The target is a restriction endonuclease type IV Mrr domain-containing protein from Nitrososphaerota, possibly a single domain of it.

Target sequence: MDSSISIPDEHKGLVRKLMEHFESMGLIVTCACSGYVDCEKVKIFEPDVRARDVNQELDYIGEAKTCGNINNQYTKQQFQEFANKVMTSGKSIGKDVPFYIIISKGCESELHQVLIELGLENRKNIHII

Starting minibinder: NSEEERVEQIIRLVRFILKILRRIQKKKMSGEEREELEEIESLLEELLEALKAGEFEEARRILEEMRRLAKKMGKSLFLIKRNIDFLIKKFFN

Co-folded model of the target and the binder:
């Protein structure tokens, strides 16, 4: 094996950073991949992390992508569904669900290009970390 | 006042963590992991009652016990450990 971290281990590291980011915002993480709590799907796609602002009753979605997994059809469909999710109940009904994307270093331009292709580059609910 | 609001936020958080625990896929756990989870769930229920009753020194003791148990919990329970740490930070500031 190369001296580099394997793709599954790299992805797990990104998920942990995503969880830390949500927690630093004062959110509680409600599920994460490999955390014994499956995340509720958006259509057919399971987010890597979900978190919640308990006081505002607002859900947050997070997805981690390594560089080799950004520019493909599955990811593009996934991003479209997550970016378009809207709260259907509670105090925040009707608000866009904030969608957080974390990626490996060095592929920011590729992510930007994918978001442009999908027409998502100016979406206010998308946050890149 | 802001202390009453803070206590209410903690109560809501404890209730939400209990909901998370009830969704956990216990079939995939070892017997030891299930026992640890059940112990934490029991402490969270006691914590909730202490908070509702305004028994904040009892709540503190319960949180300290939860901290000790969380340190011993297996790595596969990392989400629950993080939720407990988050709760403790919110309570103690």
């Amino acid at each position: 094996m190369d001296s580099s971290i394997s793709i599954p281990d790299e992805h797990k590291g990104l998920v942990r950073k995503l969880m830390e980011h949500f927690e630093s915002m004062g959110l509680i993480v409600t599920c994460a991949c490999s955390g014994y709590v499956d995340c509720e799907k958006v259509k057919i796609f399971e987010p890597d992390v979900r978190a919640r602002d308990v006081n505002q009753e607002l859900d947050y979605i997070g997805e981690a992508k390594t560089c080799g997994n950004i520019n493909n059809q599955y990811t593009k469909q996934q991003f479209q569904e997550f970016a378009n999710k809207v709260m259907t109940s509670g105090k925040s009904i009707g608000k866009d669900v904030p969608f957080y994307i974390i990626i490996s270093k060095g592929c920011e331009s590729e992510l930007h290009q994918v978001l442009i292709e999908l027409g998502l580059e100016n979406r206010k609910n998308i946050h890149i970390i | 006042n802001s202390e009453e609001e803070r206590v209410e936020q903690i109560i809501r958080l404890v209730r939400f963590i209990l909901k998370i625990l009830r969704r956990i896929q216990k079939k995939k756990m070892s017997g030891e992991e299930r026992e640890e989870l059940e112990e934490i769930e029991s402490l969270l229920e006691e914590l909730l009652e202490a908070l509702k009753a305004g028994e904040f020194e009892e709540a503190r003791r319960i949180l300290e016990e939860m901290r000790r148990l969380a340190k011993k919990m297996g790595k596969s329970l990392f989400l629950i450990k993080r939720n407990i740490d988050f709760l403790i930070k919110k309570f103690f500031n």

Every structure and binding effect described here was predicted by computation rather than measured.

## Round 1: F16L + K75F

It seemed from the prediction that the F16L + K75F variant bound the target much more strongly than the starting design. The binder's F16, in helix 1, had packed against the target's I28, T30, R52 and V54, which the smaller leucine only grazed. Loop position 75 made no steady contact as either residue. The contacts did not explain the gain, and neither mutation could be credited alone. This variant became the current lead.

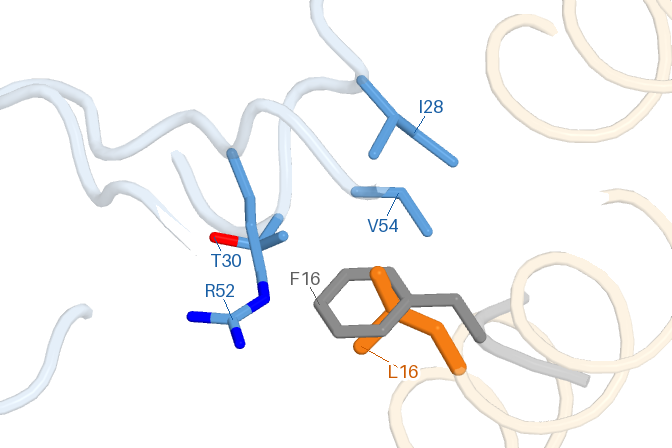
F16L beside the target's I28, T30, R52 and V54, with the old side chain gray, the new one orange and target residues blue. The close-ups each come from a single predicted structure, whose polar contacts are dashed; a bond that most other predictions lack is treated as absent in the text.

## Round 2: I20Y + F86I + K90Q

The I20Y + F86I + K90Q variant showed sharply reduced predicted binding and was discarded. In the current lead, I20 of helix 1 rested on the target's T30, while in helix 4, F86 covered the target's G26, L27 and I28, and K90 brushed G26. The variant could not be placed reliably on the target. Tyrosine may have been too bulky beside T30, although any of the three mutations could have been responsible.

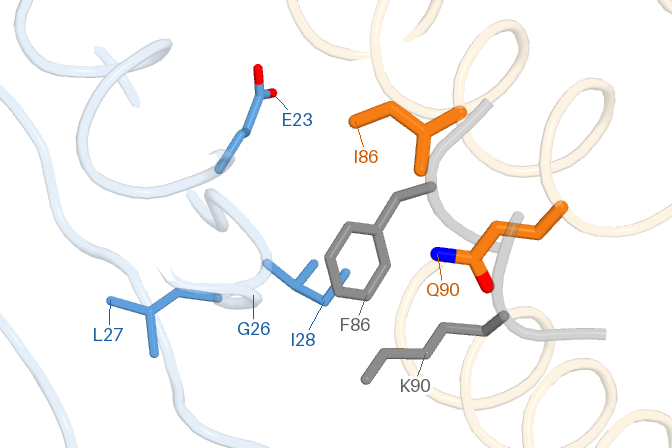
F86I + K90Q with the target's E23, G26, L27 and I28.

## Round 3: L13N + I20W + S76D

On this prediction, L13N + I20W + S76D would make binding far weaker, so the current lead stood. The binder's L13 had packed on the target's I28 and I20 on T30, while loop residue S76 only skimmed the target's Y36. No dependable binding arrangement emerged. Plausibly, polar asparagine spoiled a hydrophobic contact, or tryptophan overfilled the space at T30.

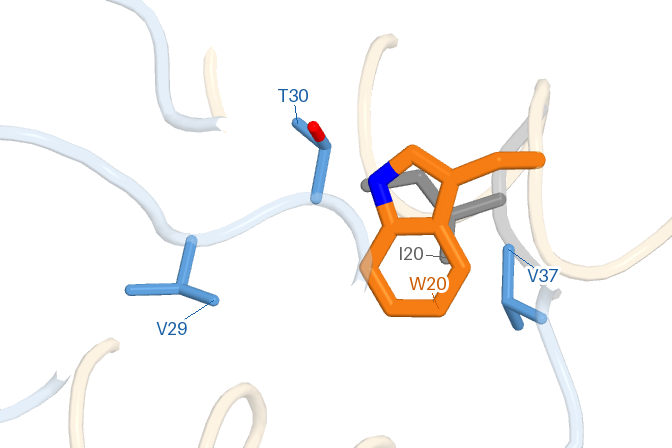
I20W with the target's V29, T30 and V37.

## Round 4: Q9L + I24L + F86M

Carrying Q9L + I24L + F86M, the modelled complex appeared more stable than that of the current lead, and the variant took its place. In helix 1, L9 reached the target's V54 as well as N55, which glutamine had already touched. The binder's L24 kept the target's V37 but released Y36, and M86 kept G26 and I28 but released L27.

Elsewhere, the binder's R12 settled on the target's V54 and L16 on I28 and R52, while I17 and N83 left I28. Better nonpolar coverage of V54 may have helped, but the three effects could not be separated.

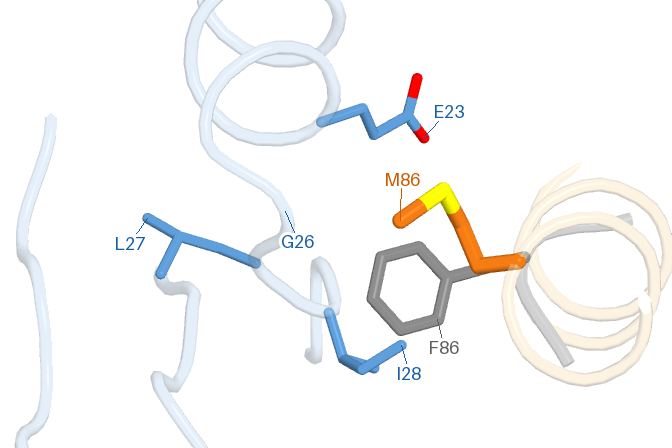
F86M with the target's E23, G26, L27 and I28.

## Round 5: M86L + K90I

What M86L + K90I did to predicted binding was weaken it greatly, and the pair was dropped. The binder's M86 had lain against the target's G26 and I28, and K90 by now donated a hydrogen bond to the G26 backbone. The variant's position on the target was uncertain. An isoleucine side chain cannot make that bond, and branched leucine may have fitted less readily than flexible methionine.

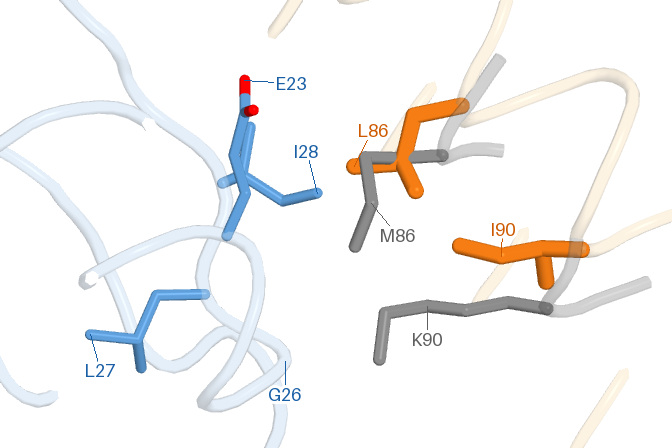
M86L + K90I with the target's E23, G26, L27 and I28.

## Round 6: R12G

The R12G variant seemed, by computation, to bind about as strongly as the current lead, which was retained. The binder's R12, in helix 1, had packed on the target's V54 and formed a salt bridge with E57, but it also lay near the target's positively charged K91. Glycine kept only a faint touch on V54. Attraction and repulsion may have roughly cancelled, leaving the arginine with little net value.

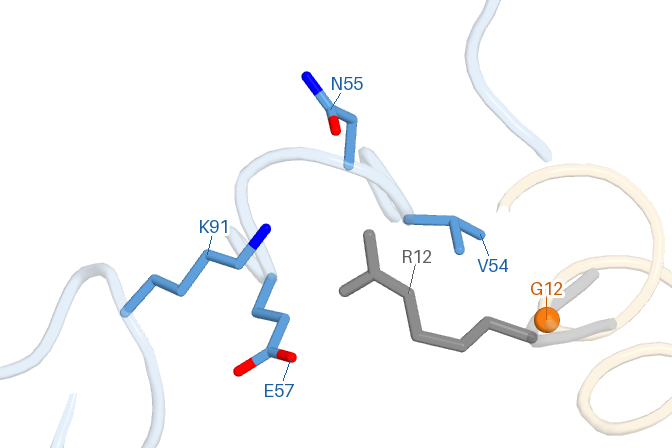
R12G with the target's V54, N55, E57 and K91.

## Round 7: I20A + F78R + K90E

The I20A + F78R + K90E variant showed a steep fall in computed binding and was set aside. The binder's I20 had contacted the target's T30, F78 of helix 4 had packed on M19, and K90 had bonded to the G26 backbone. No trustworthy complex was obtained. Each mutation carried a possible cost: alanine offers less packing surface, arginine brought charge to a hydrophobic contact, and glutamate ordinarily cannot donate a hydrogen bond.

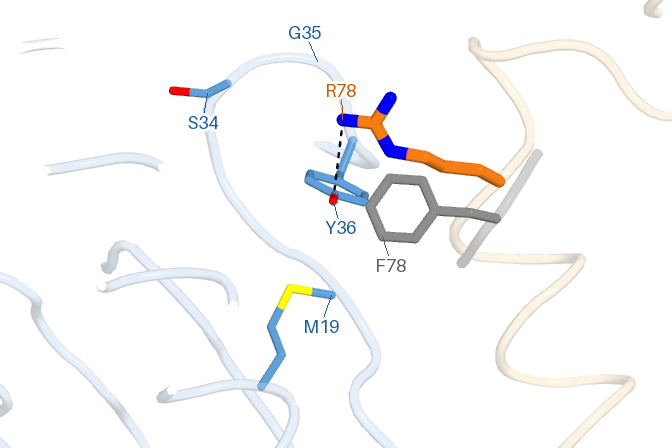
F78R with the target's M19, S34, G35 and Y36.

## Round 8: I20L + K27L

On this prediction, I20L + K27L would make binding much weaker, and neither was kept. Leucine at 20 still packed on the target's T30, but the binder's loop residue 27 lost its contact with the target's Y36. The binder's L16 also left T30, while L79 gained the target's C31. The loss could have come from uncovering Y36 or from exchanging a beta-branched side chain for one that forks farther from the backbone.

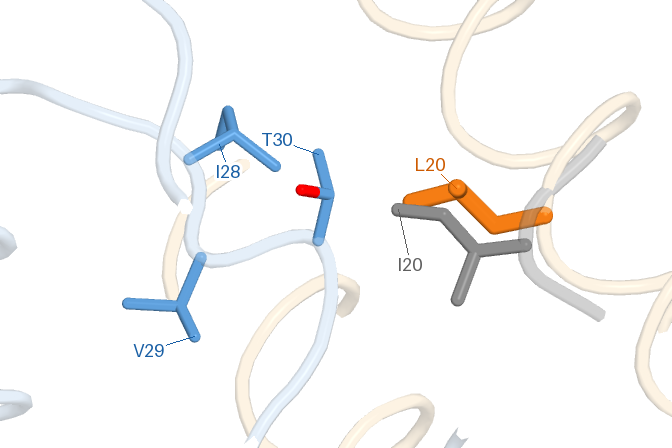
I20L with the target's I28, V29 and T30.

## Round 9: L24F + L79D

Carrying L24F + L79D, the predicted complex appeared far less stable, leaving the current lead in place. The binder's L24 and L79 had met the target's V37 from helices 1 and 4 respectively, and L79 also touched V29. The variant found no well-defined place on the target. Burying aspartate against two valines would be costly, though the larger phenylalanine might also have crowded V37.

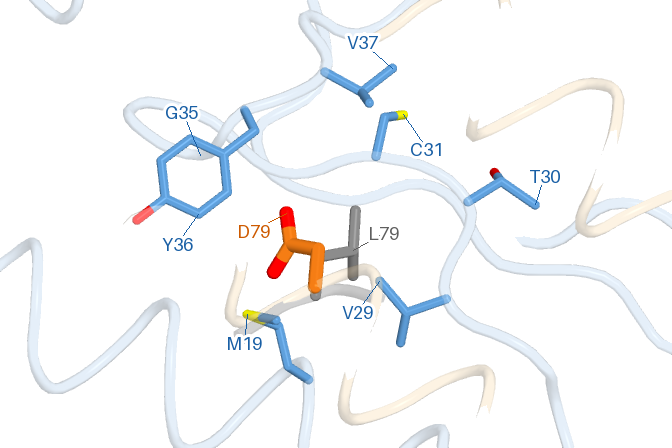
L79D with the target's M19, V29, T30, C31, G35, Y36 and V37.

## Round 10: R12G + R23K

What R12G + R23K did to modelled binding was leave it essentially as it was, so the pair was not adopted. Glycine again gave up the salt bridge to the target's E57 along with the proximity to K91. At binder position 23, lysine touched the target's V37 and D38 as lightly as arginine had, and the binder's K90 gained packing on G26. Since R12G alone had been neutral, the charge-preserving R23K apparently mattered little.

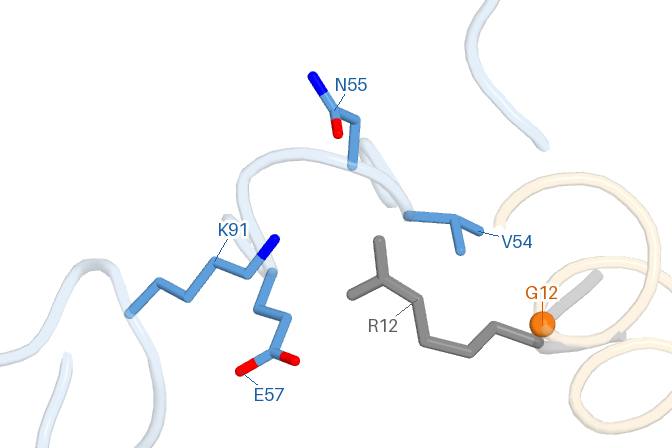
R12G with the target's V54, N55, E57 and K91.

## Round 11: R82S + K90R

In the model, it seemed that the R82S + K90R variant bound much less strongly than the current lead, and it went no further. The binder's R82, in helix 4, had both packed against the target's E23 and formed a salt bridge with it, whereas serine offered only a hydrogen bond. Arginine at 90 preserved the bond to the target's G26 backbone. The binder's R23 gained the target's V37, and L16 lost R52. Shortening residue 82 was a likely cause, though it was not tested alone.

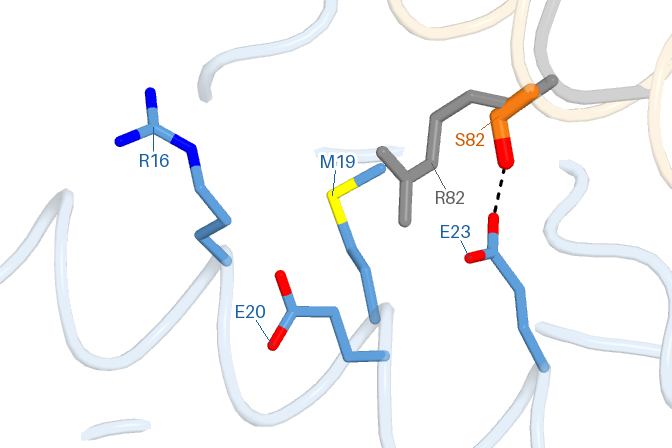
R82S with the target's R16, M19, E20 and E23.

## Round 12: R82P

The R82P variant showed greatly reduced binding in the prediction and was not retained. Proline still touched the target's E23, without the salt bridge. The binder's K90 lost its bond to the target's G26 and R12 left V54, although R23 gained V37 and N83 gained I28. Proline lacks the amide hydrogen that a helix needs, so it may have distorted helix 4 and shifted the interface.

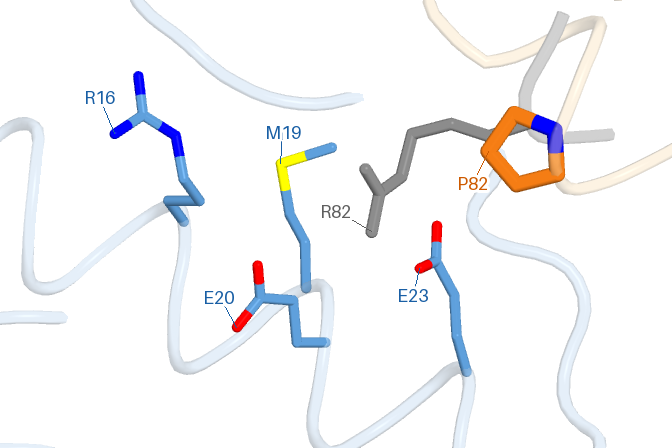
R82P with the target's R16, M19, E20 and E23.

## Round 13: F78G + R82K

On this prediction, F78G + R82K would make binding far weaker, so the current lead was unchanged. Glycine abolished the packing of binder residue 78 on the target's M19, while lysine kept the salt bridge to the target's E23 but not the packing. The binder's R23 gained V37 and R12 lost V54. Retaining the charge pair was not enough, suggesting that nonpolar contact or a firm helix mattered more here.

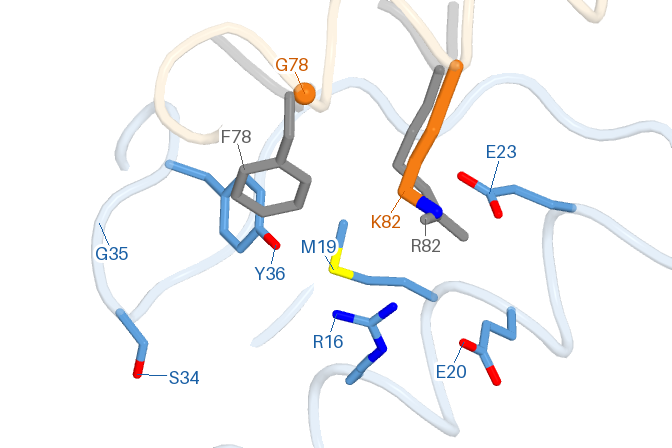
F78G + R82K with the target's R16, M19, E20, E23, S34, G35 and Y36.

## Round 14: I20V

Carrying I20V, the computed complex appeared more stable, and this variant became the current lead. Valine packed on the target's T30 just as isoleucine had, so the contacts alone did not explain the gain. It keeps the beta branch with one carbon fewer and may have fitted a tight space better. That would agree with the losses involving tyrosine, tryptophan and leucine, while alanine may have been too small, but all four had come with other mutations.

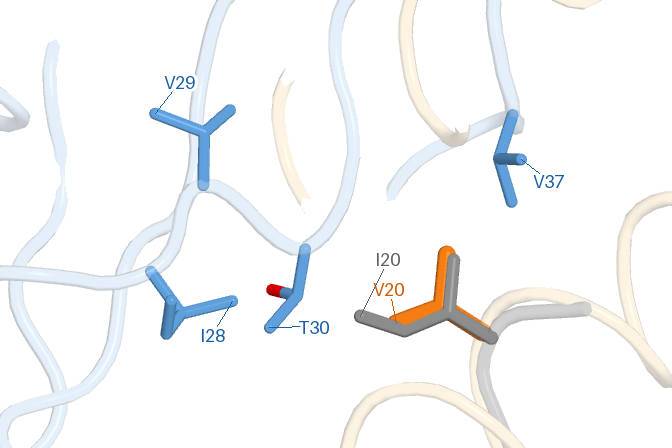
I20V with the target's I28, V29, T30 and V37.

## Round 15: N83D + K90P

What N83D + K90P did to expected binding was weaken it severely, and both were abandoned. In the current lead, N83 and K90 of helix 4 hydrogen-bonded to the target's backbone at V29 and G26 respectively. The variant could not be positioned with confidence. Aspartate lacks asparagine's donor group, and proline both removes lysine's amine and strains a helix, so both bonds were probably compromised.

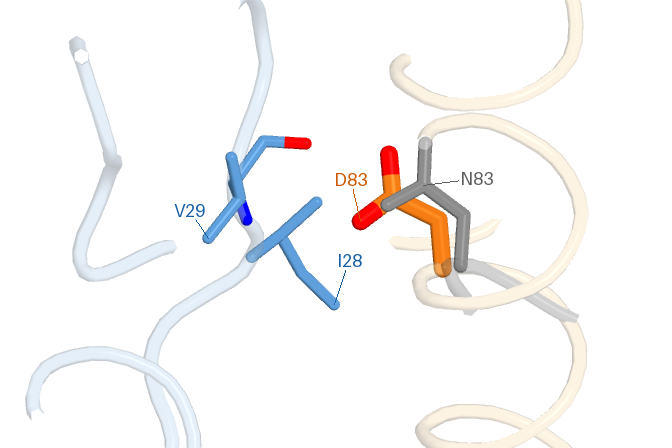
N83D with the target's I28 and V29, the variant laid onto the earlier design's pose.

## Round 16: L13I + R82M

It seemed that the L13I + R82M variant bound more strongly in the model than the current lead, which it replaced. The binder's I13 kept the target's I28 and added V54. M82 gave up the salt bridge but packed on the target's M19, E23 and V29, and it removed a positive charge near the target's R16. The binder's L9 also gained packing on V54, and L79 on Y36. Broader hydrophobic contact and less repulsion may have outweighed the lost bridge, although neither mutation was isolated.

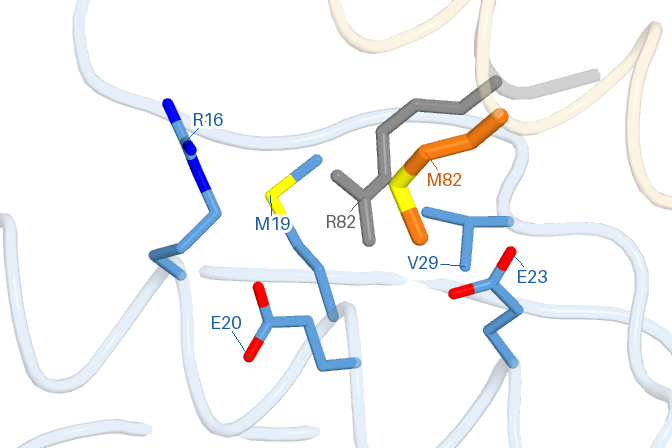
R82M with the target's R16, M19, E20, E23 and V29.

## What the predictions favored

The best design carried Q9L + L13I + F16L + I20V + I24L + K75F + R82M + F86M. Its interface was modelled with confidence, and its predicted binding far exceeded that of the starting design.

Final minibinder: NSEEERVELIIRIVRLILKVLRRLQKKKMSGEEREELEEIESLLEELLEALKAGEFEEARRILEEMRRLAKKMGFSLFLIKMNIDMLIKKFFN

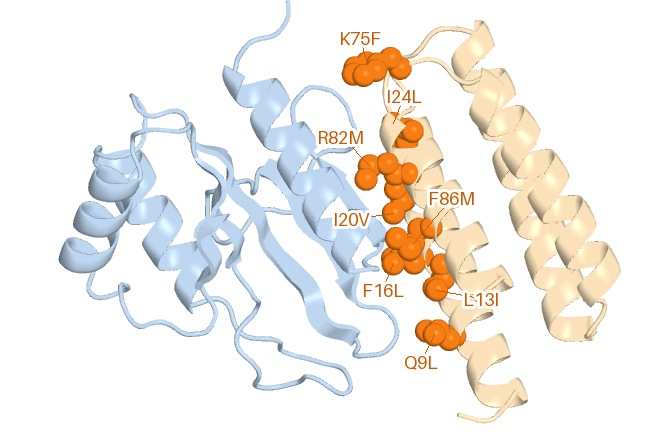
The whole final complex, with the target pale blue, the binder pale orange and side chains that differ from the start as orange spheres.

Along helix 1, the predictions favored modestly sized aliphatic side chains: L9 and I13 at the target's V54, I13 and L16 at I28, V20 at T30, and L24 at V37. Only valine at 20 was shown to help on its own.

Along helix 4, they favored hydrophobic cover, with F78 and M82 on the target's M19, L79 on V29, Y36 and V37, and M86 on G26 and I28. In the binder's loops, F75 ultimately met the target's R16 and K27 rested on Y36. Hydrogen-bond donors at binder positions 83 and 90 appeared worth keeping for the target's backbone, whereas the salt bridges from 12 and 82 appeared dispensable.

The predictions argued against proline in helix 4 and, on the less certain evidence of combined mutations, against aromatic bulk at 20, charge at 78 or 79, and very small side chains at 78 or 82.